Varying a minibinder against a bacterial YgiT-type zinc finger protein

The target was a bacterial YgiT-type zinc finger domain-containing protein, possibly just one domain of it. Its binding site combined strands, loops and a helix, with aromatic and aliphatic side chains lying among acidic ones.

Target sequence: MTTNFRQETFIEQNVTYTLEFDGKFFIIENVPARVCQETGESLFSPETVERIQEIIWQNKSPKRVIKTPVY

The starting minibinder had 92 residues: SNKHGLIVYSEFDGVDEKFAEDFVELIFELLDKHFPKRVDLNFILKEKDGIIYMTLLLDYQGKAQPQKVKSTPEELSKIVSKLFKKIGKKLN

All structures and effects on binding described here were computed, and none was measured. Each candidate was built on and compared with the template, meaning the best design up to that point.

The first candidate put glutamate in place of binder Gln67, and the predicted verdict for binding was improvement. Both residues, on the fourth strand, hydrogen bonded to target Gln53 through their backbone. The added negative charge may have mattered, but the contacts did not explain the gain. Glu67 entered the template.

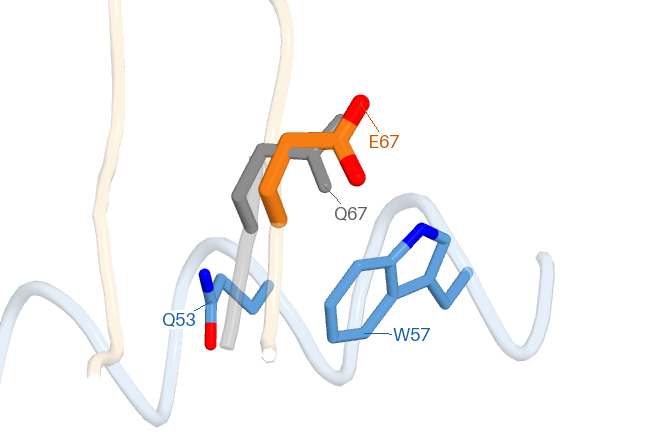
Glutamate in place of binder Gln67 near target Gln53 and Trp57, with the old side chain gray, the new one orange and target residues blue. Here and below, any dashes link polar atoms that lie close in one sampled model; the text counts only contacts that most of the models share.

In simulations of the complex, the candidate with phenylalanine in place of binder Ala64 was predicted to bind far less favorably. This fourth-strand alanine had rested against target Leu19 while pairing backbone to backbone with target Glu20. The candidate had no reliable binding pose, perhaps because the closely paired strands left no room for a ring. Alanine stayed.

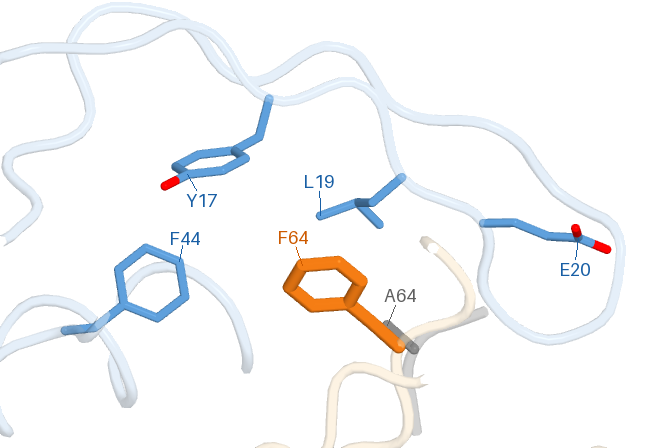
Phenylalanine in place of binder Ala64, with target Tyr17, Leu19, Glu20 and Phe44.

Phenylalanine in place of Ile44, on the binder's second strand, enhanced predicted affinity. Isoleucine had touched Pro46 and Val49 on the target helix, whereas the ring touched only Pro46 in this model. Aromatic faces often stack well on proline, so a better fit there was a plausible cause. The mutation was kept.

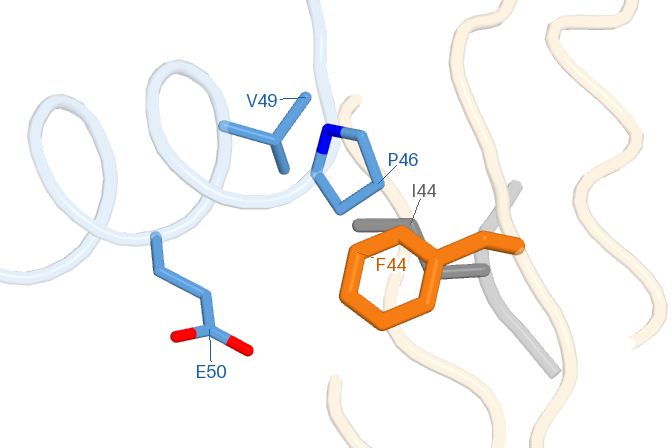
Phenylalanine in place of binder Ile44, with target Pro46, Val49 and Glu50.

With lysine in place of binder Pro66, the modelled interaction was strongly disfavored. The proline, on the fourth strand, had nestled among target Phe21, Gln53, Ile56 and Trp57. A long, charged side chain probably suited this largely hydrophobic pocket poorly, and no dependable arrangement of the complex emerged. The template kept proline.

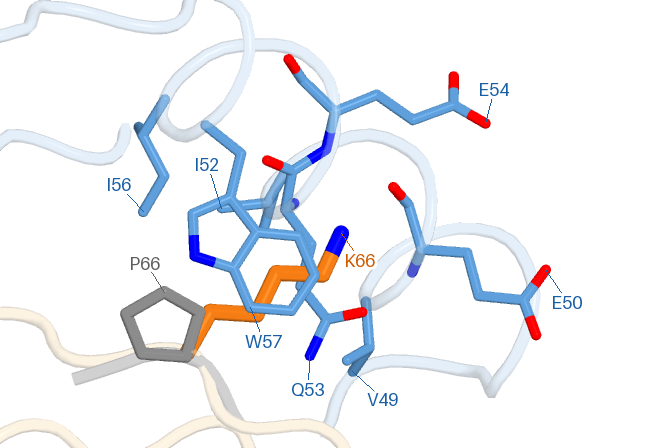
Lysine in place of binder Pro66, laid onto the earlier design's pose near target Gln53, Ile56 and Trp57.

A candidate with leucine in place of Ile7 and asparagine in place of Tyr9, both on the binder's first strand, behaved as an improved binder in the prediction. Leucine lay against target Glu41 and Leu43, as isoleucine had. Asparagine retained tyrosine's contact with target Leu43, lost the one with Pro46, and added a hydrogen bond to the backbone of target Phe44. That bond may have helped, but neither mutation was tested alone. Both were carried forward.

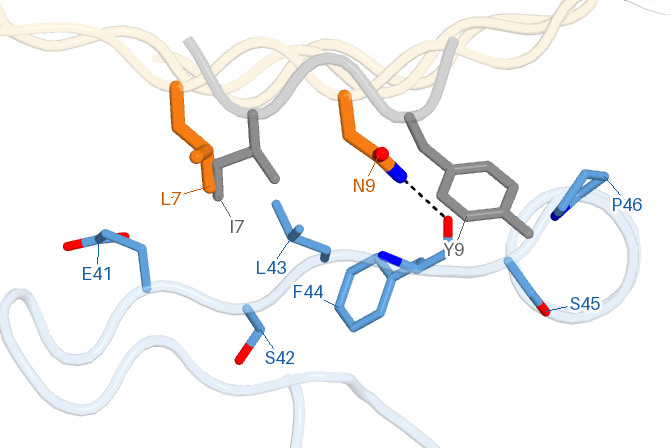
Leucine and asparagine in place of binder Ile7 and Tyr9, with target Glu41, Leu43, Phe44 and Pro46.

Given tryptophan in place of binder Asp59, predicted binding dropped sharply. From the third strand, aspartate had leaned on target Tyr17 and hydrogen bonded to it. Tryptophan is much bulkier and lacks a carboxylate to accept such a bond, which may be why the candidate could not be placed with confidence. It was set aside.

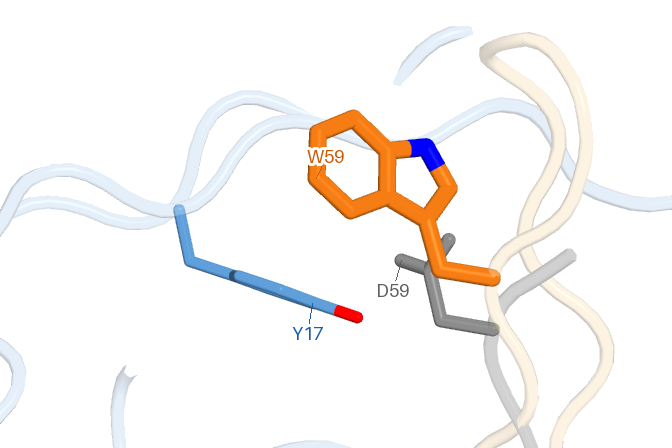
Tryptophan in place of binder Asp59, with target Tyr17.

When glutamate was introduced in place of the same Asp59, the computed verdict was severe impairment. It preserved both the hydrogen bond and the packing with target Tyr17, and binder Leu57 gained contact with that ring, so the contacts offered no clear explanation. Both replacements were larger than aspartate, suggesting a need for its short reach. Asp59 remained.

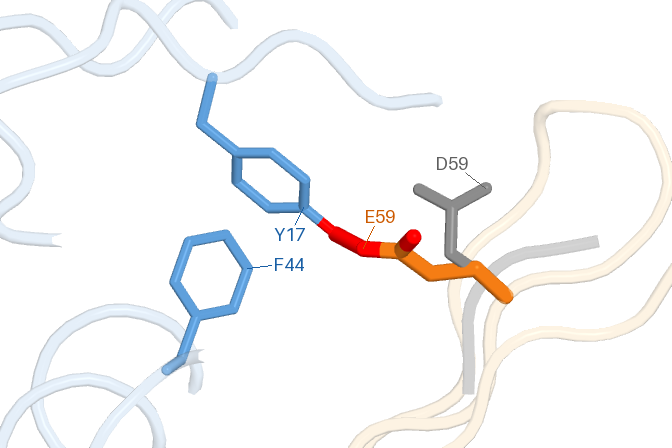
Glutamate in place of binder Asp59, with target Tyr17 and Phe44.

The candidate with valine in place of binder Arg38 and lysine in place of Ala64 was computed to bind far less favorably. In its loop, valine gave up arginine's salt bridge to target Glu41 and only grazed that residue. Lysine reached target Tyr17, Leu19 and the backbone of Thr18, but the backbone bonds from binder positions 62 and 64 to target Glu20 vanished, as did the hold of binder Asp59 on target Tyr17. New contacts from binder Asp40 and Asn42 did not compensate. Either mutation could have been responsible, and neither was kept.

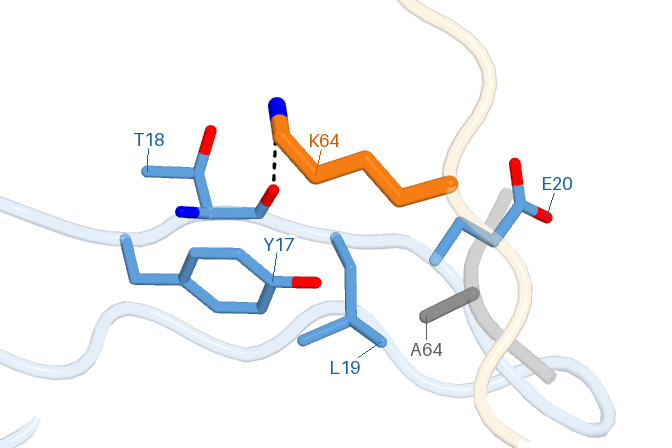
Lysine in place of binder Ala64, with target Tyr17, Thr18, Leu19 and Glu20.

Leucine in place of binder Phe44 reduced predicted affinity. In the current template the ring spread across target Ser45, Pro46 and Val49, while leucine met only Pro46. Hydrophobic character alone was apparently no substitute for a broad, flat face, and phenylalanine stayed.

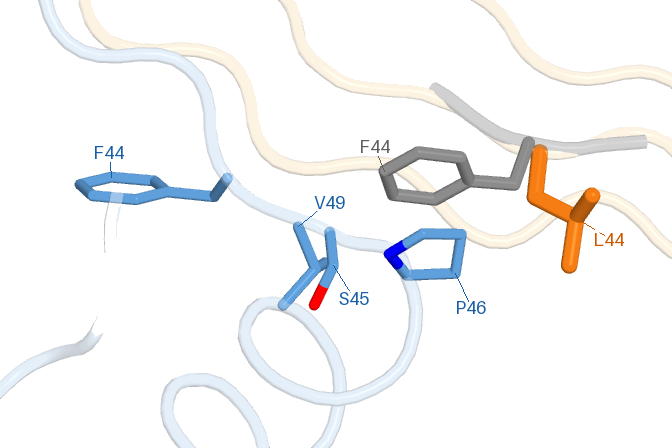
Leucine in place of binder Phe44, with the target's own Phe44, Ser45, Pro46 and Val49.

With valine in place of binder Pro66, the interaction was predicted to be heavily disfavored. Valine touched the same target residues, Phe21, Gln53, Ile56 and Trp57, while packing against target Tyr17 shifted from binder Asp59 to Leu57. Proline, which was retained, may have supplied a shape or backbone restraint that valine could not.

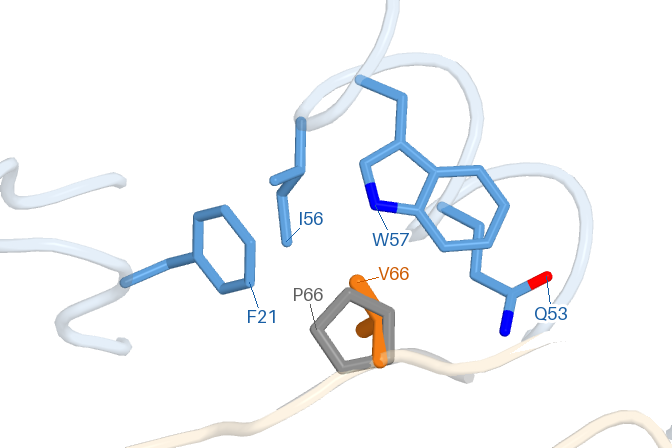
Valine in place of binder Pro66, with target Phe21, Gln53, Ile56 and Trp57.

A candidate carrying alanine in place of binder Phe23 and methionine in place of Leu56 was modelled as roughly equivalent to the template. Position 23, in the first helix, had no lasting target contact either way. Position 56, on the third strand, bonded to target Gln53 through its backbone, which methionine also did. Added contacts from binder Leu57 to target Tyr17 and binder Lys68 to target Glu50 brought no clear benefit, and the template stood.

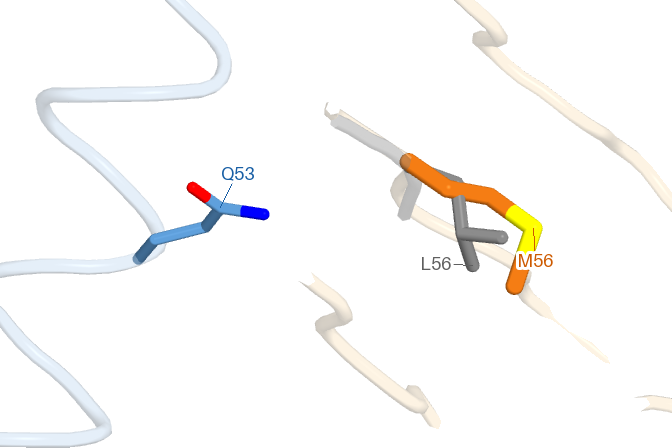
Methionine in place of binder Leu56, with target Gln53.

Given isoleucine in place of binder Pro66, computed binding fell steeply. The pocket contacts persisted, and binder Thr55 and Lys68 gained polar links to target Glu50. However, binder Leu57 traded target Ile52 for Tyr17, and binder Asp59 stopped packing against that tyrosine. Charged and hydrophobic replacements had now both fared badly, pointing to proline's particular geometry. Pro66 stayed.

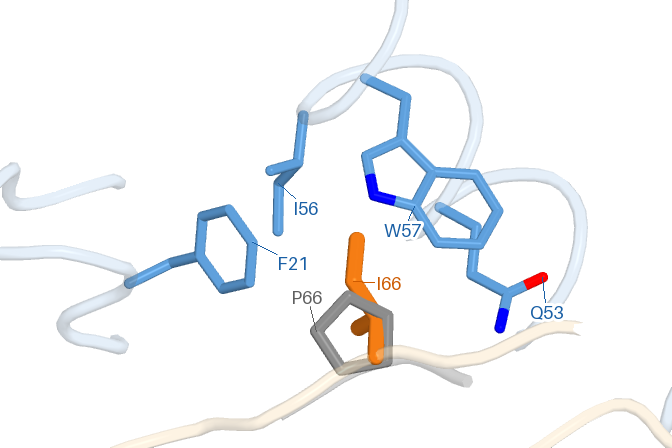
Isoleucine in place of binder Pro66, with target Phe21, Gln53, Ile56 and Trp57.

When tyrosine went in place of binder Leu7 and tryptophan in place of Leu57, the predicted verdict was impairment. Tyrosine kept leucine's neighbors, reached target Glu8 and Phe10, and added hydrogen bonds. On the third strand, tryptophan extended beyond target Phe44, Val49 and Ile52 to Tyr17, Leu19, Gln53 and Ile56. Binder Lys68 gained a salt bridge, but Glu67 lost its backbone bond to target Gln53. The larger rings may have crowded the interface, though their separate effects were unknown. Neither was adopted.

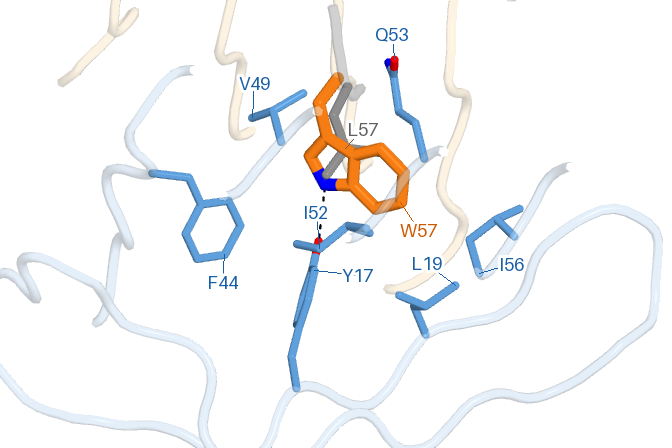
Tryptophan in place of binder Leu57, with target residues including Tyr17, Phe44, Val49 and Ile52.

In simulations, the candidate with valine in place of binder Phe44 and alanine in place of Leu56 was predicted to bind less favorably. Valine held on to target Pro46 but lost Ser45 and Val49, while alanine preserved the backbone bond to target Gln53. The result fitted a preference for a ring at position 44, although alanine could also have contributed. The pair was dropped.

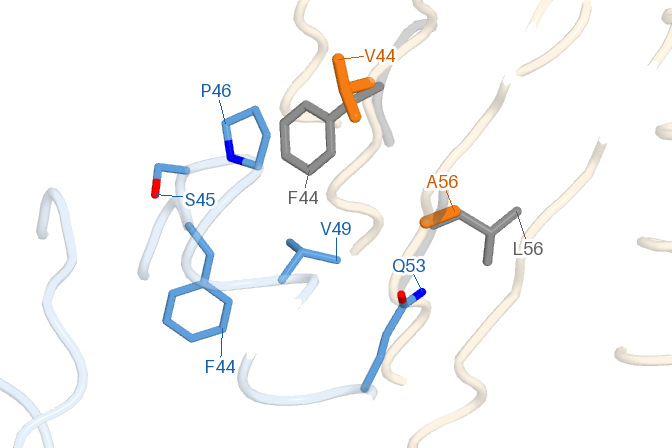
Valine and alanine in place of binder Phe44 and Leu56, with target Ser45, Pro46, Val49 and Gln53.

Putting isoleucine back in place of binder Phe44 lowered the expected affinity. It touched target Pro46 and Val49 but missed Ser45. This agreed with the earlier swap in the opposite direction, again suggesting that the ring covered the start of the target helix better. Phenylalanine was retained.

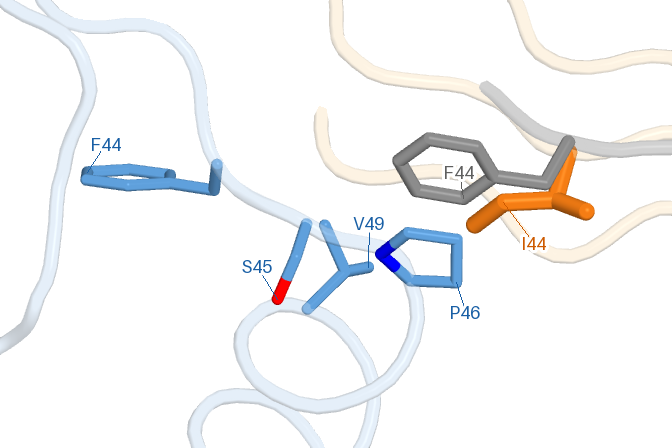
Isoleucine in place of binder Phe44, with target Ser45, Pro46 and Val49.

With methionine in place of Lys68, on the binder's fourth strand, the computed interaction was strongly disfavored. Both side chains lay against target Trp57. The mutation removed a positive charge, but nothing in the contacts accounted for so large a loss. Lysine stayed.

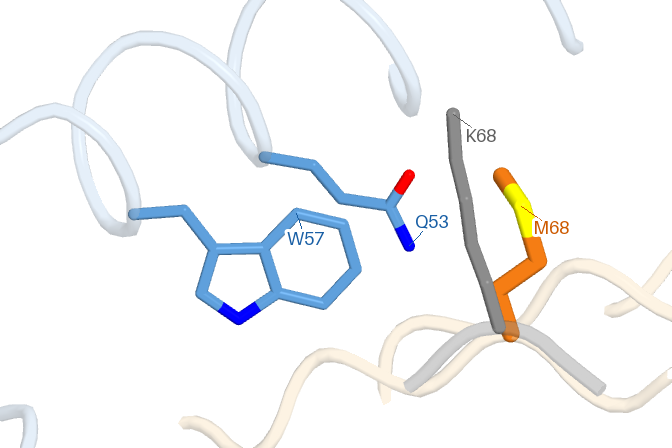
Methionine in place of binder Lys68, with target Gln53 and Trp57.

The candidate with valine in place of Asp40, on the binder's second strand, behaved as an improved binder in the model. Aspartate had held a negative charge close to target Glu41, whereas valine packed against that residue, probably relieving repulsion. Elsewhere, binder Leu7 reached target Phe10 and binder Lys68 formed a salt bridge with target Glu50, while binder Asp59 lost its packing against target Tyr17. Val40 joined the template.

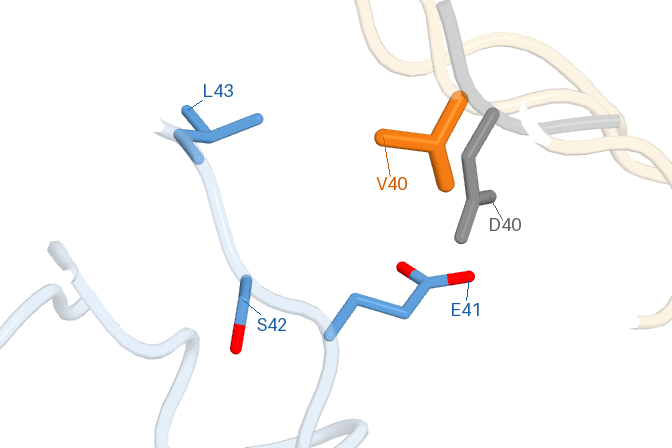
Valine in place of binder Asp40, with target Glu41, Ser42 and Leu43.

Given threonine in place of binder Lys68, predicted binding stayed about level. Threonine maintained contact with target Trp57 but gave up the salt bridge to Glu50. Positive charge therefore seemed dispensable, at least in this template, leaving the methionine result unexplained. The mutation was not kept.

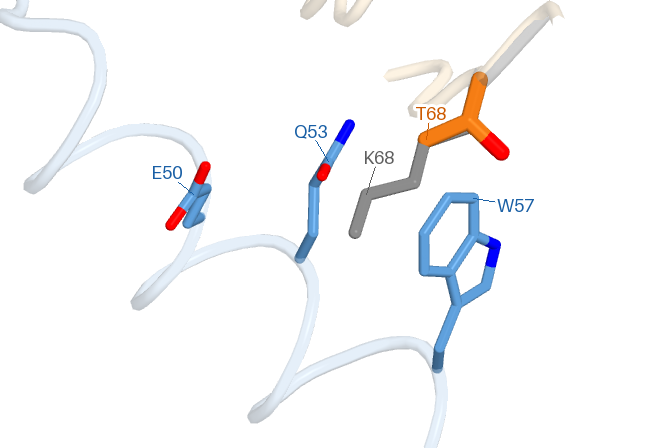
Threonine in place of binder Lys68, with target Glu50, Gln53 and Trp57.

When glutamine was introduced in place of binder Asn92, the predicted verdict was essentially no change. Neither residue, at the end of the chain, made consistent contact with the target. The binder's first strand picked up contacts with target Thr2, Thr3 and Asn4 without evident benefit, and Asn92 remained.

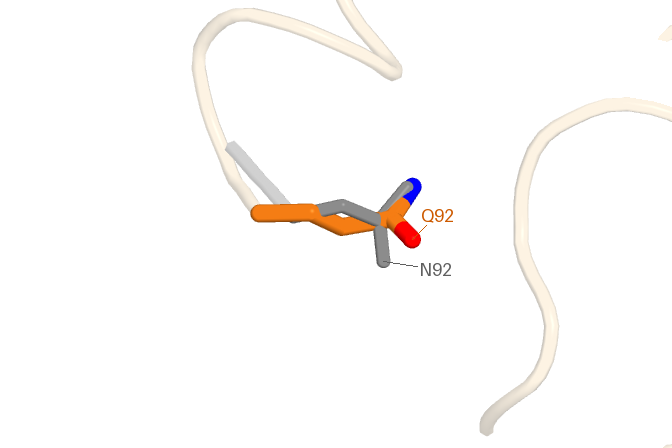
Glutamine in place of binder Asn92, with no target residue near enough to draw.

The best design overall was the candidate that introduced Val40, which also carried Leu7, Asn9, Phe44 and Glu67. It was predicted to bind far better than the start, with a confidently modelled interface.

Final sequence: SNKHGLLVNSEFDGVDEKFAEDFVELIFELLDKHFPKRVVLNFFLKEKDGIIYMTLLLDYQGKAQPEKVKSTPEELSKIVSKLFKKIGKKLN

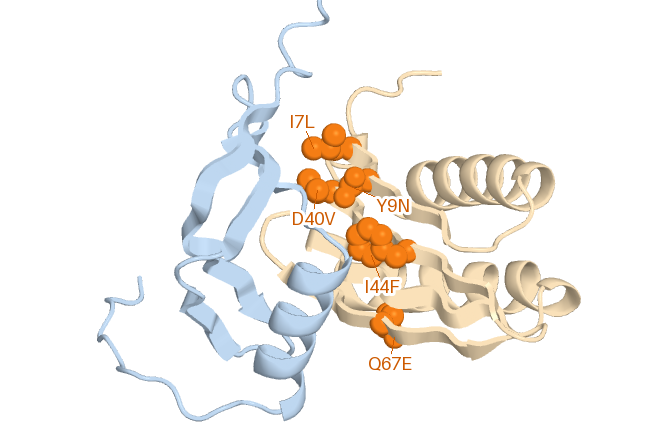
The whole final complex, with the target pale blue, the binder pale orange and side chains that differ from the start as orange spheres.

For this target, the predictions favored a compact core of binder residues: proline at 66 in the pocket by target Phe21, Ile56 and Trp57, a small alanine at 64 where the backbone paired with target Glu20, and a short aspartate at 59 bonded to target Tyr17. Binder position 44 did best with an aromatic ring over target Pro46, and position 40 with a neutral valine beside target Glu41, which binder Arg38 met with a salt bridge. Leucine at 7 and asparagine at 9 were favored as a pair along target Leu43, and leucine at 57 sufficed against target Phe44, Val49 and Ile52. Lysine or threonine served at binder position 68, beside target Trp57.

The predictions argued against replacing binder Pro66, enlarging positions 59 or 64, using smaller aliphatic residues at 44, putting methionine at 68, or leaving an acid at 40. They also disfavored large rings at 7 and 57 together, even though those rings touched more of the target.